# Fitting a minibinder to the loops of a putative CoA-binding protein

How does a small helical protein grip a surface built mostly from loops and rich in polar and charged groups? Water already serves such groups well, so a binder must make up for the hydrogen bonds it displaces. That is the problem posed by this site on a putative CoA-binding protein from Actinomycetota.

Target sequence: MDIAQIVRDTKTIAVVGASANPARPSNEVYRYLRATGDYTLYPVNPTITELDGDQAYASLADLPVVPDLVDVFRRTEELPGVLAEVLALPTRPKTLWLQEGLIDEAVAAEARAAGMSVVMDRCLKVEHARLR

Starting minibinder, 77 residues: MKITKKEFEELIEALDTVVKYGDPDIPPEFLKRIFKKNLGFYLEVYREYKKEGKSKRDFLQYLFDKLLEAYEEEKRR

Computed backbone of the complex, before any changes:
């Protein structure tokens, strides 16, 4: 599935590493996606309790739904743990999206083998804006 | 200040959570250093949060905010 199709078909997004700090890329991307009105967003970060009026969740397992897309803003060394959380969900998300600077070929190969689309080293905000 | 083994383990767990999940741009070694330097202070706050019935997540948010503040202050020097 290509990036344009992913952006158009996604309805629910978990933002792993969501931040309340406006200086952070995850905050900028979160605010952009929220403003589009295209998506239902679930902030995932154990160090915050809410973001822009949305309830924040400590983990993917705490979400009320399995998200269509998991958008990841974590250190590269944490990516295997994020994938483990994703694969432990009752069903699999359609897409694992690793934001700019995040590349892990082993994680991508494992996610693809589990039937997911994987995007690496791309900004979801930028890709969404390109399709406008 | 006297700290129990359980309290120390709970504070280290909180620090580990902040290091792993807080903000990827802050060096982990900076967070660990500032936490250790101020351990007595964070223990006192932790004990107050428990007395007030505040959640583990409330303390994690407090701890992250304070460590971030320290990082930003050091950057301004």
């Amino acid at each position: 599935m290509d990036i344009a199709q992913i952006v158009r078909d996604t309805k629910t997004i978990a933002v792993v590493g969501a931040s309340a700090n406006p200086a952070r890329p995850s905050n900028e991307v979160y605010r952009y996606l929220r403003a589009t009105g295209d998506y239902t967003l679930y902030p995932v970060n154990p160090t915050i309790t809410e973001l822009d009026g949305d309830q924040a969740y400590a983990s993917l397992a705490d979400l009320p739904v399995v998200p269509d897309l998991v958008d990841v803003f974590r250190r590269t060394e944490e990516l295997p743990g994020v994938l483990a959380e994703v694969l432990a969900l009752p069903t699999r998300p359609k897409t694992l999206w690793l934001q700019e600077g995040l590349i892990d070929e082993a994680v991508a190969a494992e996610a693809r083998a589990a039937g997911m689309s994987v995007v690496m080293d791309r900004c979801l905000k930028v890709e969404h804006a390109r399709l406008r | 200040m006297k700290i129990t083994k359980k309290e120390f383990e709970e504070l280290i767990e909180a620090l580990d959570t902040v290091v792993k999940y807080g903000d990827p741009d802050i060096p982990p070694e900076f967070l660990k250093r500032i936490f250790k330097k101020n351990l007595g202070f964070y223990l006192e706050v932790y004990r107050e949060y428990k007395k007030e019935g505040k959640s583990k997540r409330d303390f994690l948010q407090y701890l992250f905010d304070k460590l971030l503040e320290a990082y930003e202050e050091e950057k301004r020097r």

Every structure and every verdict on binding here is computed, not measured. Each trial mutates the running best, initially the starting design, which the model cannot place on the target with confidence.

## Trial 1: E72F

Binder E72, in helix 3, has no reliable contacts. In your opinion, does E72F push the predicted affinity up or down?

Neither direction, it seems. The binder's placement stays uncertain with an aromatic ring in place of the acid, and the starting design remains the running best.

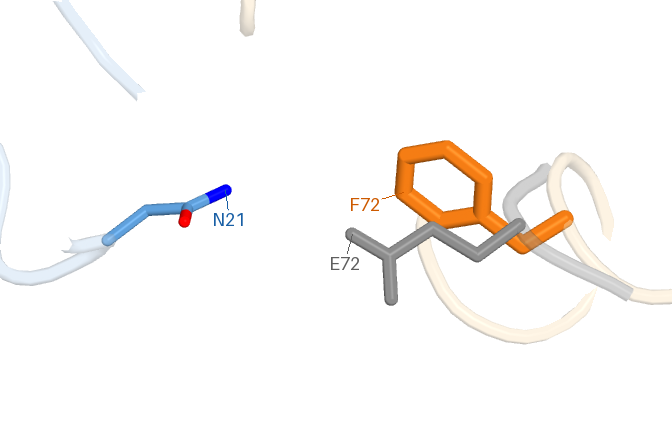
E72F is shown with target N21, with the old side chain gray, the new one orange and the target residue blue. The close-ups each come from a single predicted structure, whose polar contacts are dashed; the discussion ignores those that don't recur across predictions.

## Trial 2: I26D

Binder I26 lies in the loop after helix 1, with no established partner. What's the verdict on I26D?

Unfavourable, with weaker predicted binding. A hydrophobic side chain becomes charged, but neither version docks convincingly, so contacts cannot explain the decline. I26 stays.

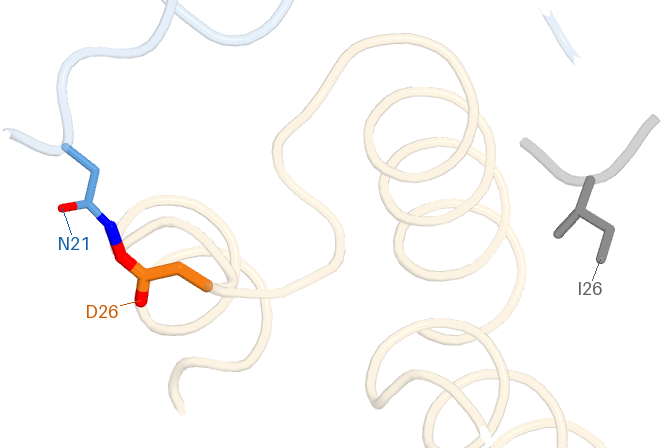
I26D is shown with target N21, the old binder laid onto the new pose.

## Trial 3: Y21I

Binder Y21 sits near the end of helix 1, its contacts likewise unsettled. True or false: Y21I strengthens predicted binding to the target.

False; modelled binding gets weaker. Isoleucine yields no trustworthy complex from which to read a cause, and the mutation is dropped.

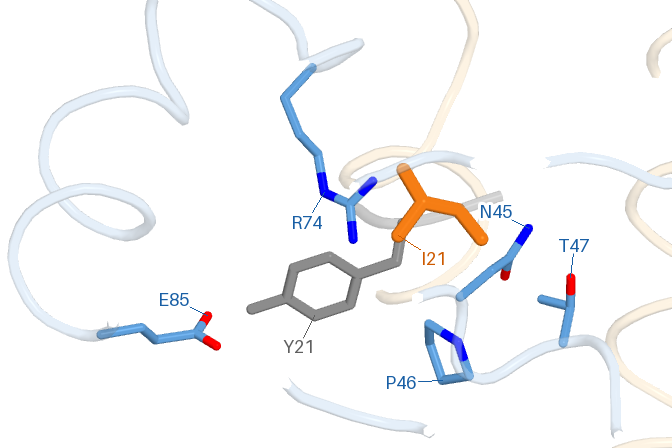
Y21I is shown with target N45, P46, T47, R74 and E85.

## Trial 4: R57H

Binder R57, in helix 3, has no dependable contacts in the starting design. Would you expect R57H to move the computed affinity up or down?

Apparently neither. The shorter, mostly neutral histidine leaves the docking unresolved, so the tie says little about this position. R57 stays.

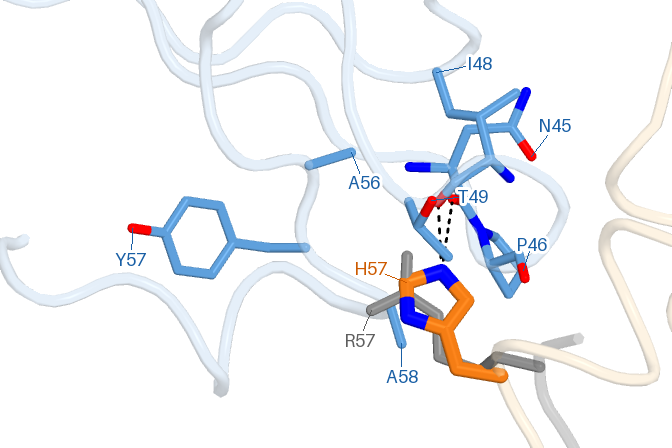
R57H is shown with target N45, P46, I48, T49, A56, Y57 and A58.

## Trial 5: Y21T

Back in helix 1, binder Y21 has no assignable partner. What's the verdict on Y21T?

Favourable: predicted binding improves. The binder now takes a well-defined position, with T21 against target P46 and R74. Since isoleucine is also smaller than tyrosine and branches like threonine, a plausible inference is that this spot prefers reduced bulk combined with polarity. Y21T becomes the running best.

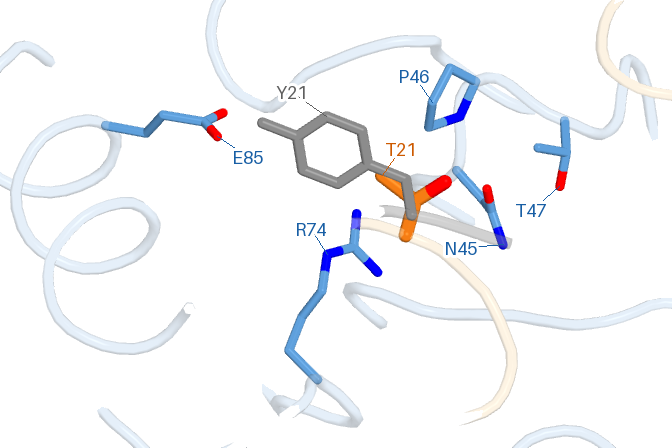
Y21T is shown with target N45, P46, T47, R74 and E85.

## Trial 6: R57Y

From helix 3, binder R57 now hydrogen-bonds to the backbone of target N45, I48 and A56 and rests against target T49, Y57 and A58. True or false: R57Y strengthens modelled binding.

False; predicted binding gets far weaker. The binder loses its defined position. Arginine can donate hydrogen bonds to several backbone carbonyls at once, which tyrosine's single hydroxyl probably cannot replace. R57 is retained.

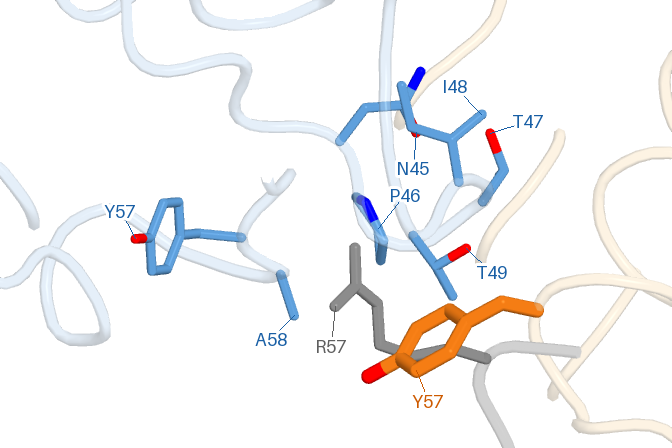
R57Y is shown with target N45, P46, T47, I48, T49, Y57 and A58.

## Trial 7: T21Q

Binder T21, in helix 1, touches target P46 and R74. Do you think T21Q sends the predicted affinity up or down?

Up. Q21 keeps both contacts and adds a hydrogen bond to target R74. Elsewhere, the backbone of binder G22 gains a hydrogen bond to target N45 and binder P24 settles against target R74, while binder L60 loses touch with target P46. Glutamine's longer reach probably lets its amide meet the arginine, helping to seat the neighbouring loop. T21Q is carried forward.

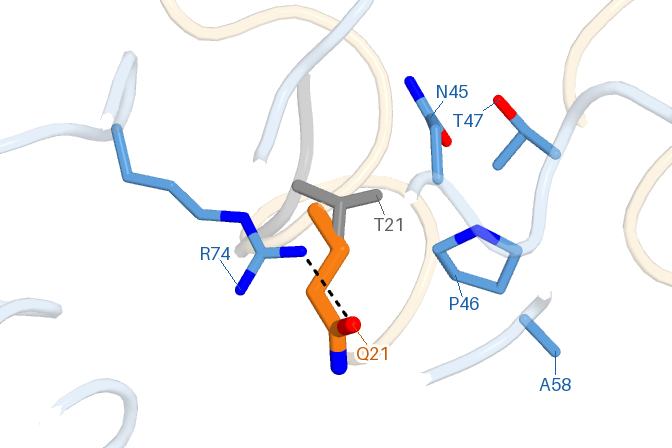
T21Q is shown with target N45, P46, T47, A58 and R74.

## Trial 8: G22N

Binder G22 ends helix 1, and its backbone hydrogen-bonds to target N45. How would you judge G22N?

Unfavourable, with much weaker predicted binding. No reliable complex remains. Glycine fits tight spaces and adopts the unusual backbone angles common at helix ends. Asparagine often tolerates those angles too, so crowding by the added side chain may be the trouble. G22 stays.

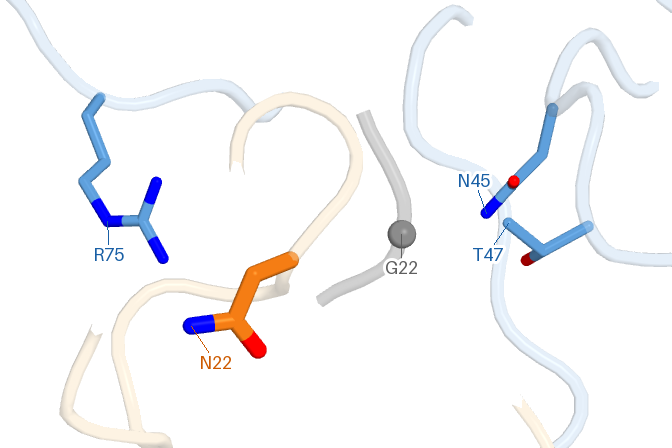
G22N is shown with target N45, T47 and R75, the variant laid onto the earlier design's pose.

## Trial 9: D23W

In the binder's loop, D23 lies against target R24 and forms a salt bridge with it, while its backbone hydrogen-bonds to target R75. True or false: D23W strengthens predicted binding.

False; computed binding weakens greatly. The docking becomes uncertain. Tryptophan can stack on arginine, but it removes the negative charge and adds considerable bulk, and either could be responsible. D23 is kept.

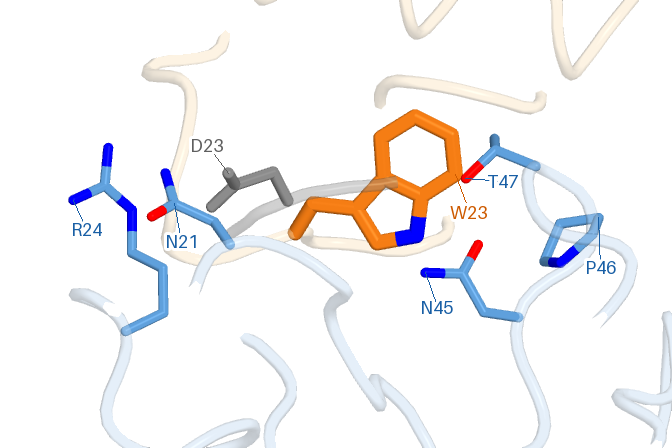
D23W is shown with target N21, R24, N45, P46 and T47.

## Trial 10: Q61A

Binder Q61, in helix 3, leans on target T47. Which way does Q61A push the modelled affinity?

Down, and steeply. The model can no longer place the binder securely. Alanine's methyl group is probably too short to maintain the packing on target T47. The running best keeps Q61.

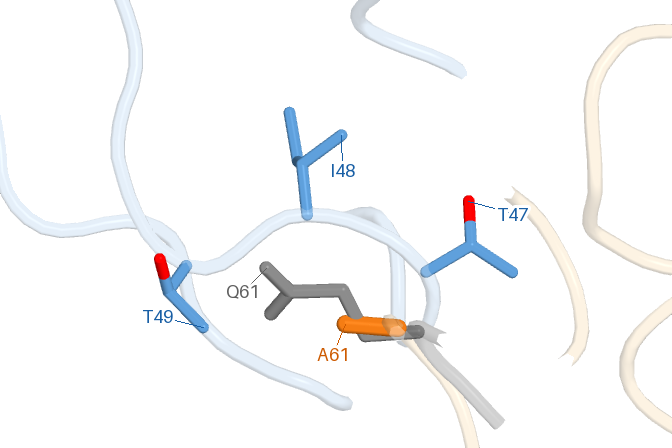
Q61A is shown with target T47, I48 and T49.

## Trial 11: I26E

Binder I26 now hydrogen-bonds to target R75 through the loop's backbone. What's the verdict on I26E?

Unfavourable: predicted binding is far weaker. The complex loses its definition, although an acid might seem suited to an arginine-rich site. A backbone contact does not explain a side-chain preference; perhaps isoleucine helps hold the loop in shape. I26 stays.

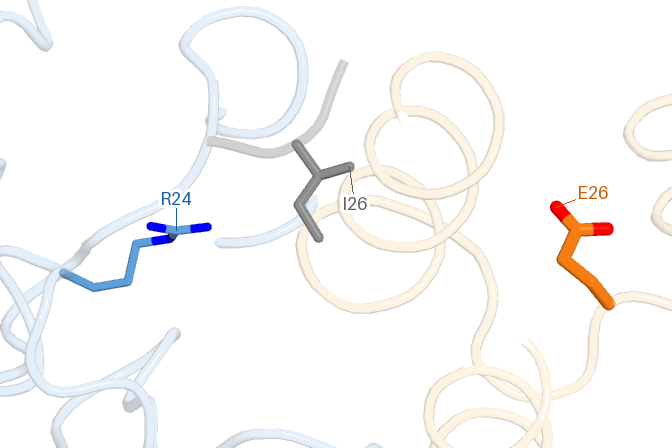
I26E is shown with target R24, the variant laid onto the earlier design's pose.

## Trial 12: P24Q

Binder P24, in the same loop, rests on target R74 and makes a backbone hydrogen bond to target R75. True or false: P24Q strengthens computed binding.

False; predicted binding falls sharply. The variant has no dependable placement. Proline's ring restricts the backbone, so flexible glutamine may leave the loop less ready to meet the two arginines. The mutation is discarded.

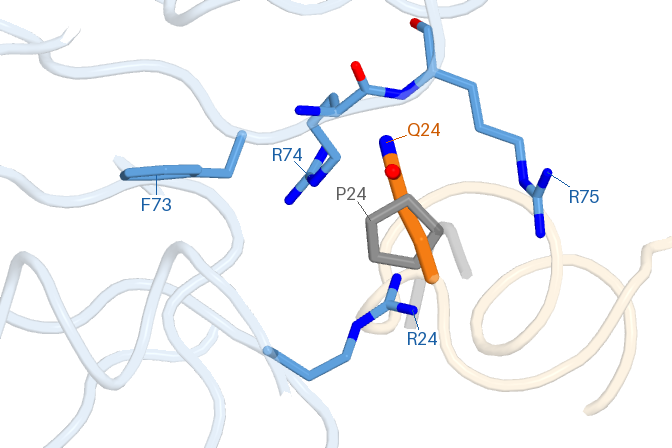
P24Q is shown with target R24, F73, R74 and R75.

## Trial 13: P24I

Binder P24 still touches target R74 and bonds through its backbone to target R75. Does a hydrophobic replacement, P24I, take the predicted affinity up or down?

Far down. Again the binder finds no convincing position. With polar and nonpolar replacements both faring badly, proline's particular geometry is the likelier requirement, and P24 remains.

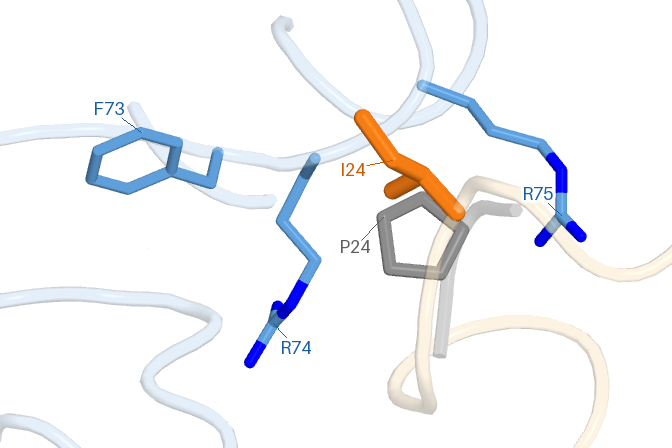
P24I is shown with target F73, R74 and R75.

## Trial 14: V18W

Binder V18, in helix 1, only grazes target T47. What's your verdict on V18W?

Unfavourable, with a large loss of predicted binding. The binding arrangement becomes unclear. A light contact need not mean spare room: tryptophan may collide with the target or disturb the binder's own helices. V18 stays.

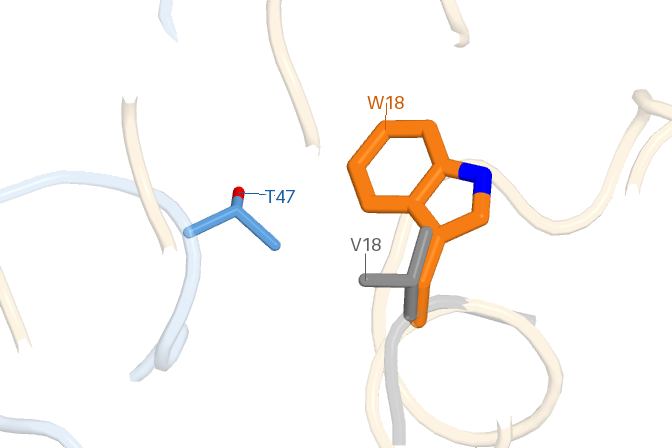
V18W is shown with target T47.

## Trial 15: R57E

In the running best, binder R57 reaches from helix 3 to hydrogen-bond with the backbone of target I48 and A56, and lies against target Y57 and A58. True or false: R57E strengthens predicted binding.

False; modelled binding is much weaker. The binder no longer docks reliably. Glutamate's carboxylate cannot donate hydrogen bonds to backbone carbonyls, so this result, like R57Y, suggests a need for arginine's donors. The earlier tie for R57H arose in a design with no settled interface to lose. R57 is kept.

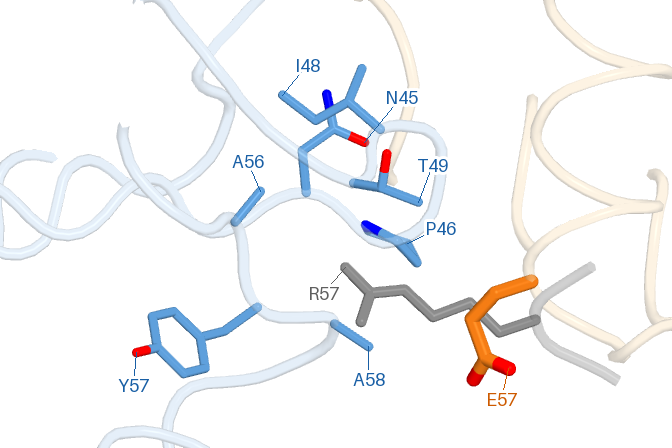
R57E is shown with target N45, P46, I48, T49, A56, Y57 and A58.

## Trial 16: Q61V

Binder Q61 contacts target T47 from helix 3. In your view, does Q61V push the predicted affinity up or down?

Up, by a wide margin. V61 keeps the contact with target T47 and adds one with target I48. Valine's branched hydrocarbon probably fits their nonpolar surfaces better than flexible, polar glutamine does, while supplying bulk that alanine lacks. Q61V joins the running best.

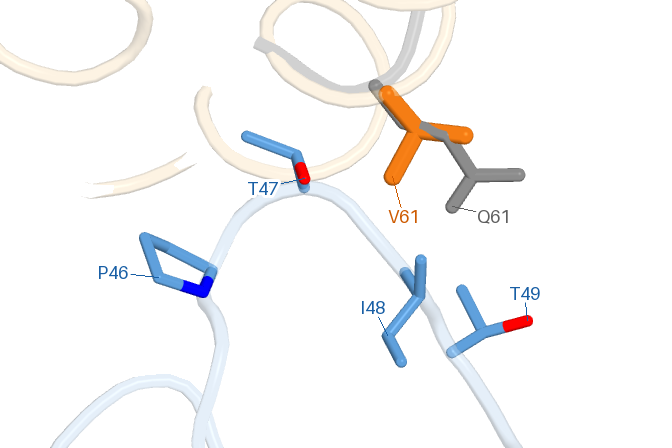
Q61V is shown with target P46, T47, I48 and T49.

## Trial 17: Q21T

Binder Q21, in helix 1, touches target P46 and R74, hydrogen-bonds to that arginine, and now also bonds through its backbone to target N45. With V61 in place, what's the verdict on Q21T?

Unfavourable, with far weaker predicted binding. T21 keeps the packing but neither hydrogen bond. Also lost are the backbone bonds from binder G22 to target N45 and from binder P24 to target R75, along with the packing of binder D25 on target R24. New contacts from binder P24 to target R75 and binder L68 to target N21 apparently do not compensate. Glutamine seems to support the whole neighbouring network, and it stays.

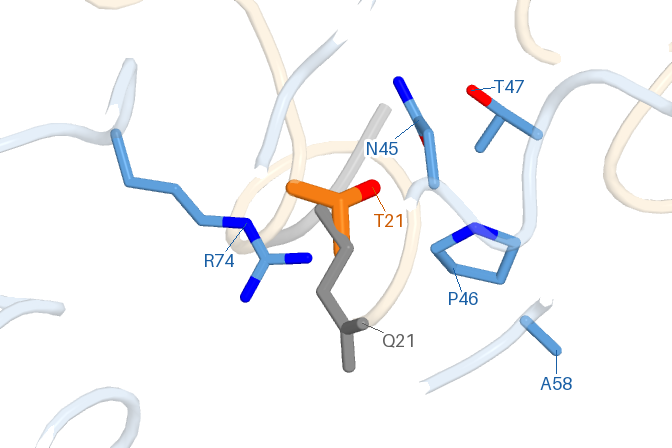
Q21T is shown with target N45, P46, T47, A58 and R74.

## Trial 18: D23W

In the design carrying V61, binder loop residue D23 has its packing and salt bridge with target R24 and its backbone bond to target R75. True or false: D23W strengthens predicted binding in this setting.

False; modelled binding again gets far weaker. The binder's position becomes uncertain, suggesting that better packing on helix 3 cannot offset replacing this small acid with a bulky ring. D23 is retained.

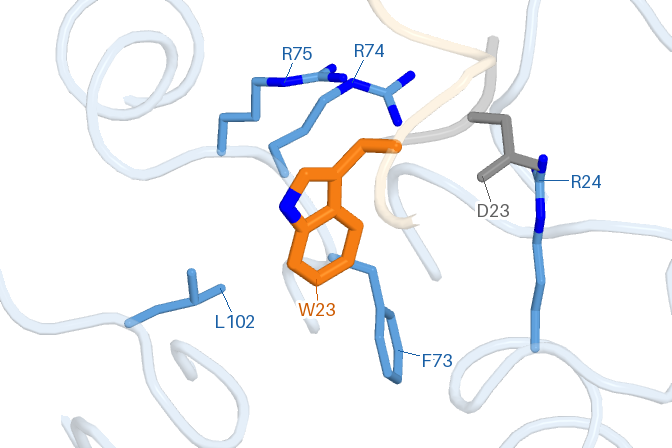
D23W is shown with target R24, F73, R74, R75 and L102.

## What this target wants from a binder

The overall best is Y21Q+Q61V relative to the start, with a confidently modelled interface and far better predicted binding.

Final sequence: MKITKKEFEELIEALDTVVKQGDPDIPPEFLKRIFKKNLGFYLEVYREYKKEGKSKRDFLVYLFDKLLEAYEEEKRR

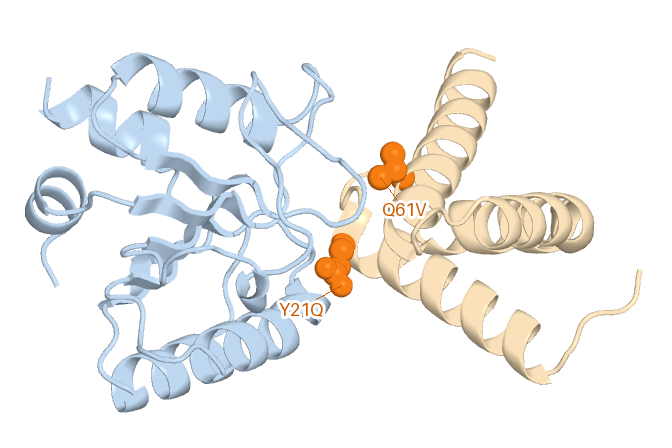
The whole final complex is shown with the target pale blue, the binder pale orange and the side chains changed by Y21Q+Q61V as orange spheres.

The predictions favour a binder that holds two neighbouring patches. At the first, the end of helix 1 and the following loop meet the target's arginines. Binder position 21 does best with glutamine among the residues tried, a polar side chain long enough to lie on target P46 and hydrogen-bond to target R74. Binder D23 and D25 form salt bridges with target R24. Much of the remaining work falls to the backbone: binder Q21 and G22 bond to target N45, and binder V19, D23, P24 and I26 to target R75. The predictions favour keeping glycine at 22, proline at 24 and isoleucine at 26, probably to preserve that backbone's shape and fit.

At the second patch, helix 3 meets the target's loops. Here the predictions favour arginine at binder position 57, donating hydrogen bonds to the backbone of target I48 and A56, and a compact, branched hydrophobic residue at 61 against target T47 and I48. Binder T17, K20, P28 and F64 complete the interface, touching target P46, E78, R75 and T47 respectively, though no trial tests them.

The predictions disfavour tryptophan at binder positions 18 and 23, isoleucine or a return to threonine at 21, alanine at 61, and tyrosine or glutamate at 57. They also disfavour acids at 26: even beside a cluster of arginines, negative charge appears to help only where the geometry suits it.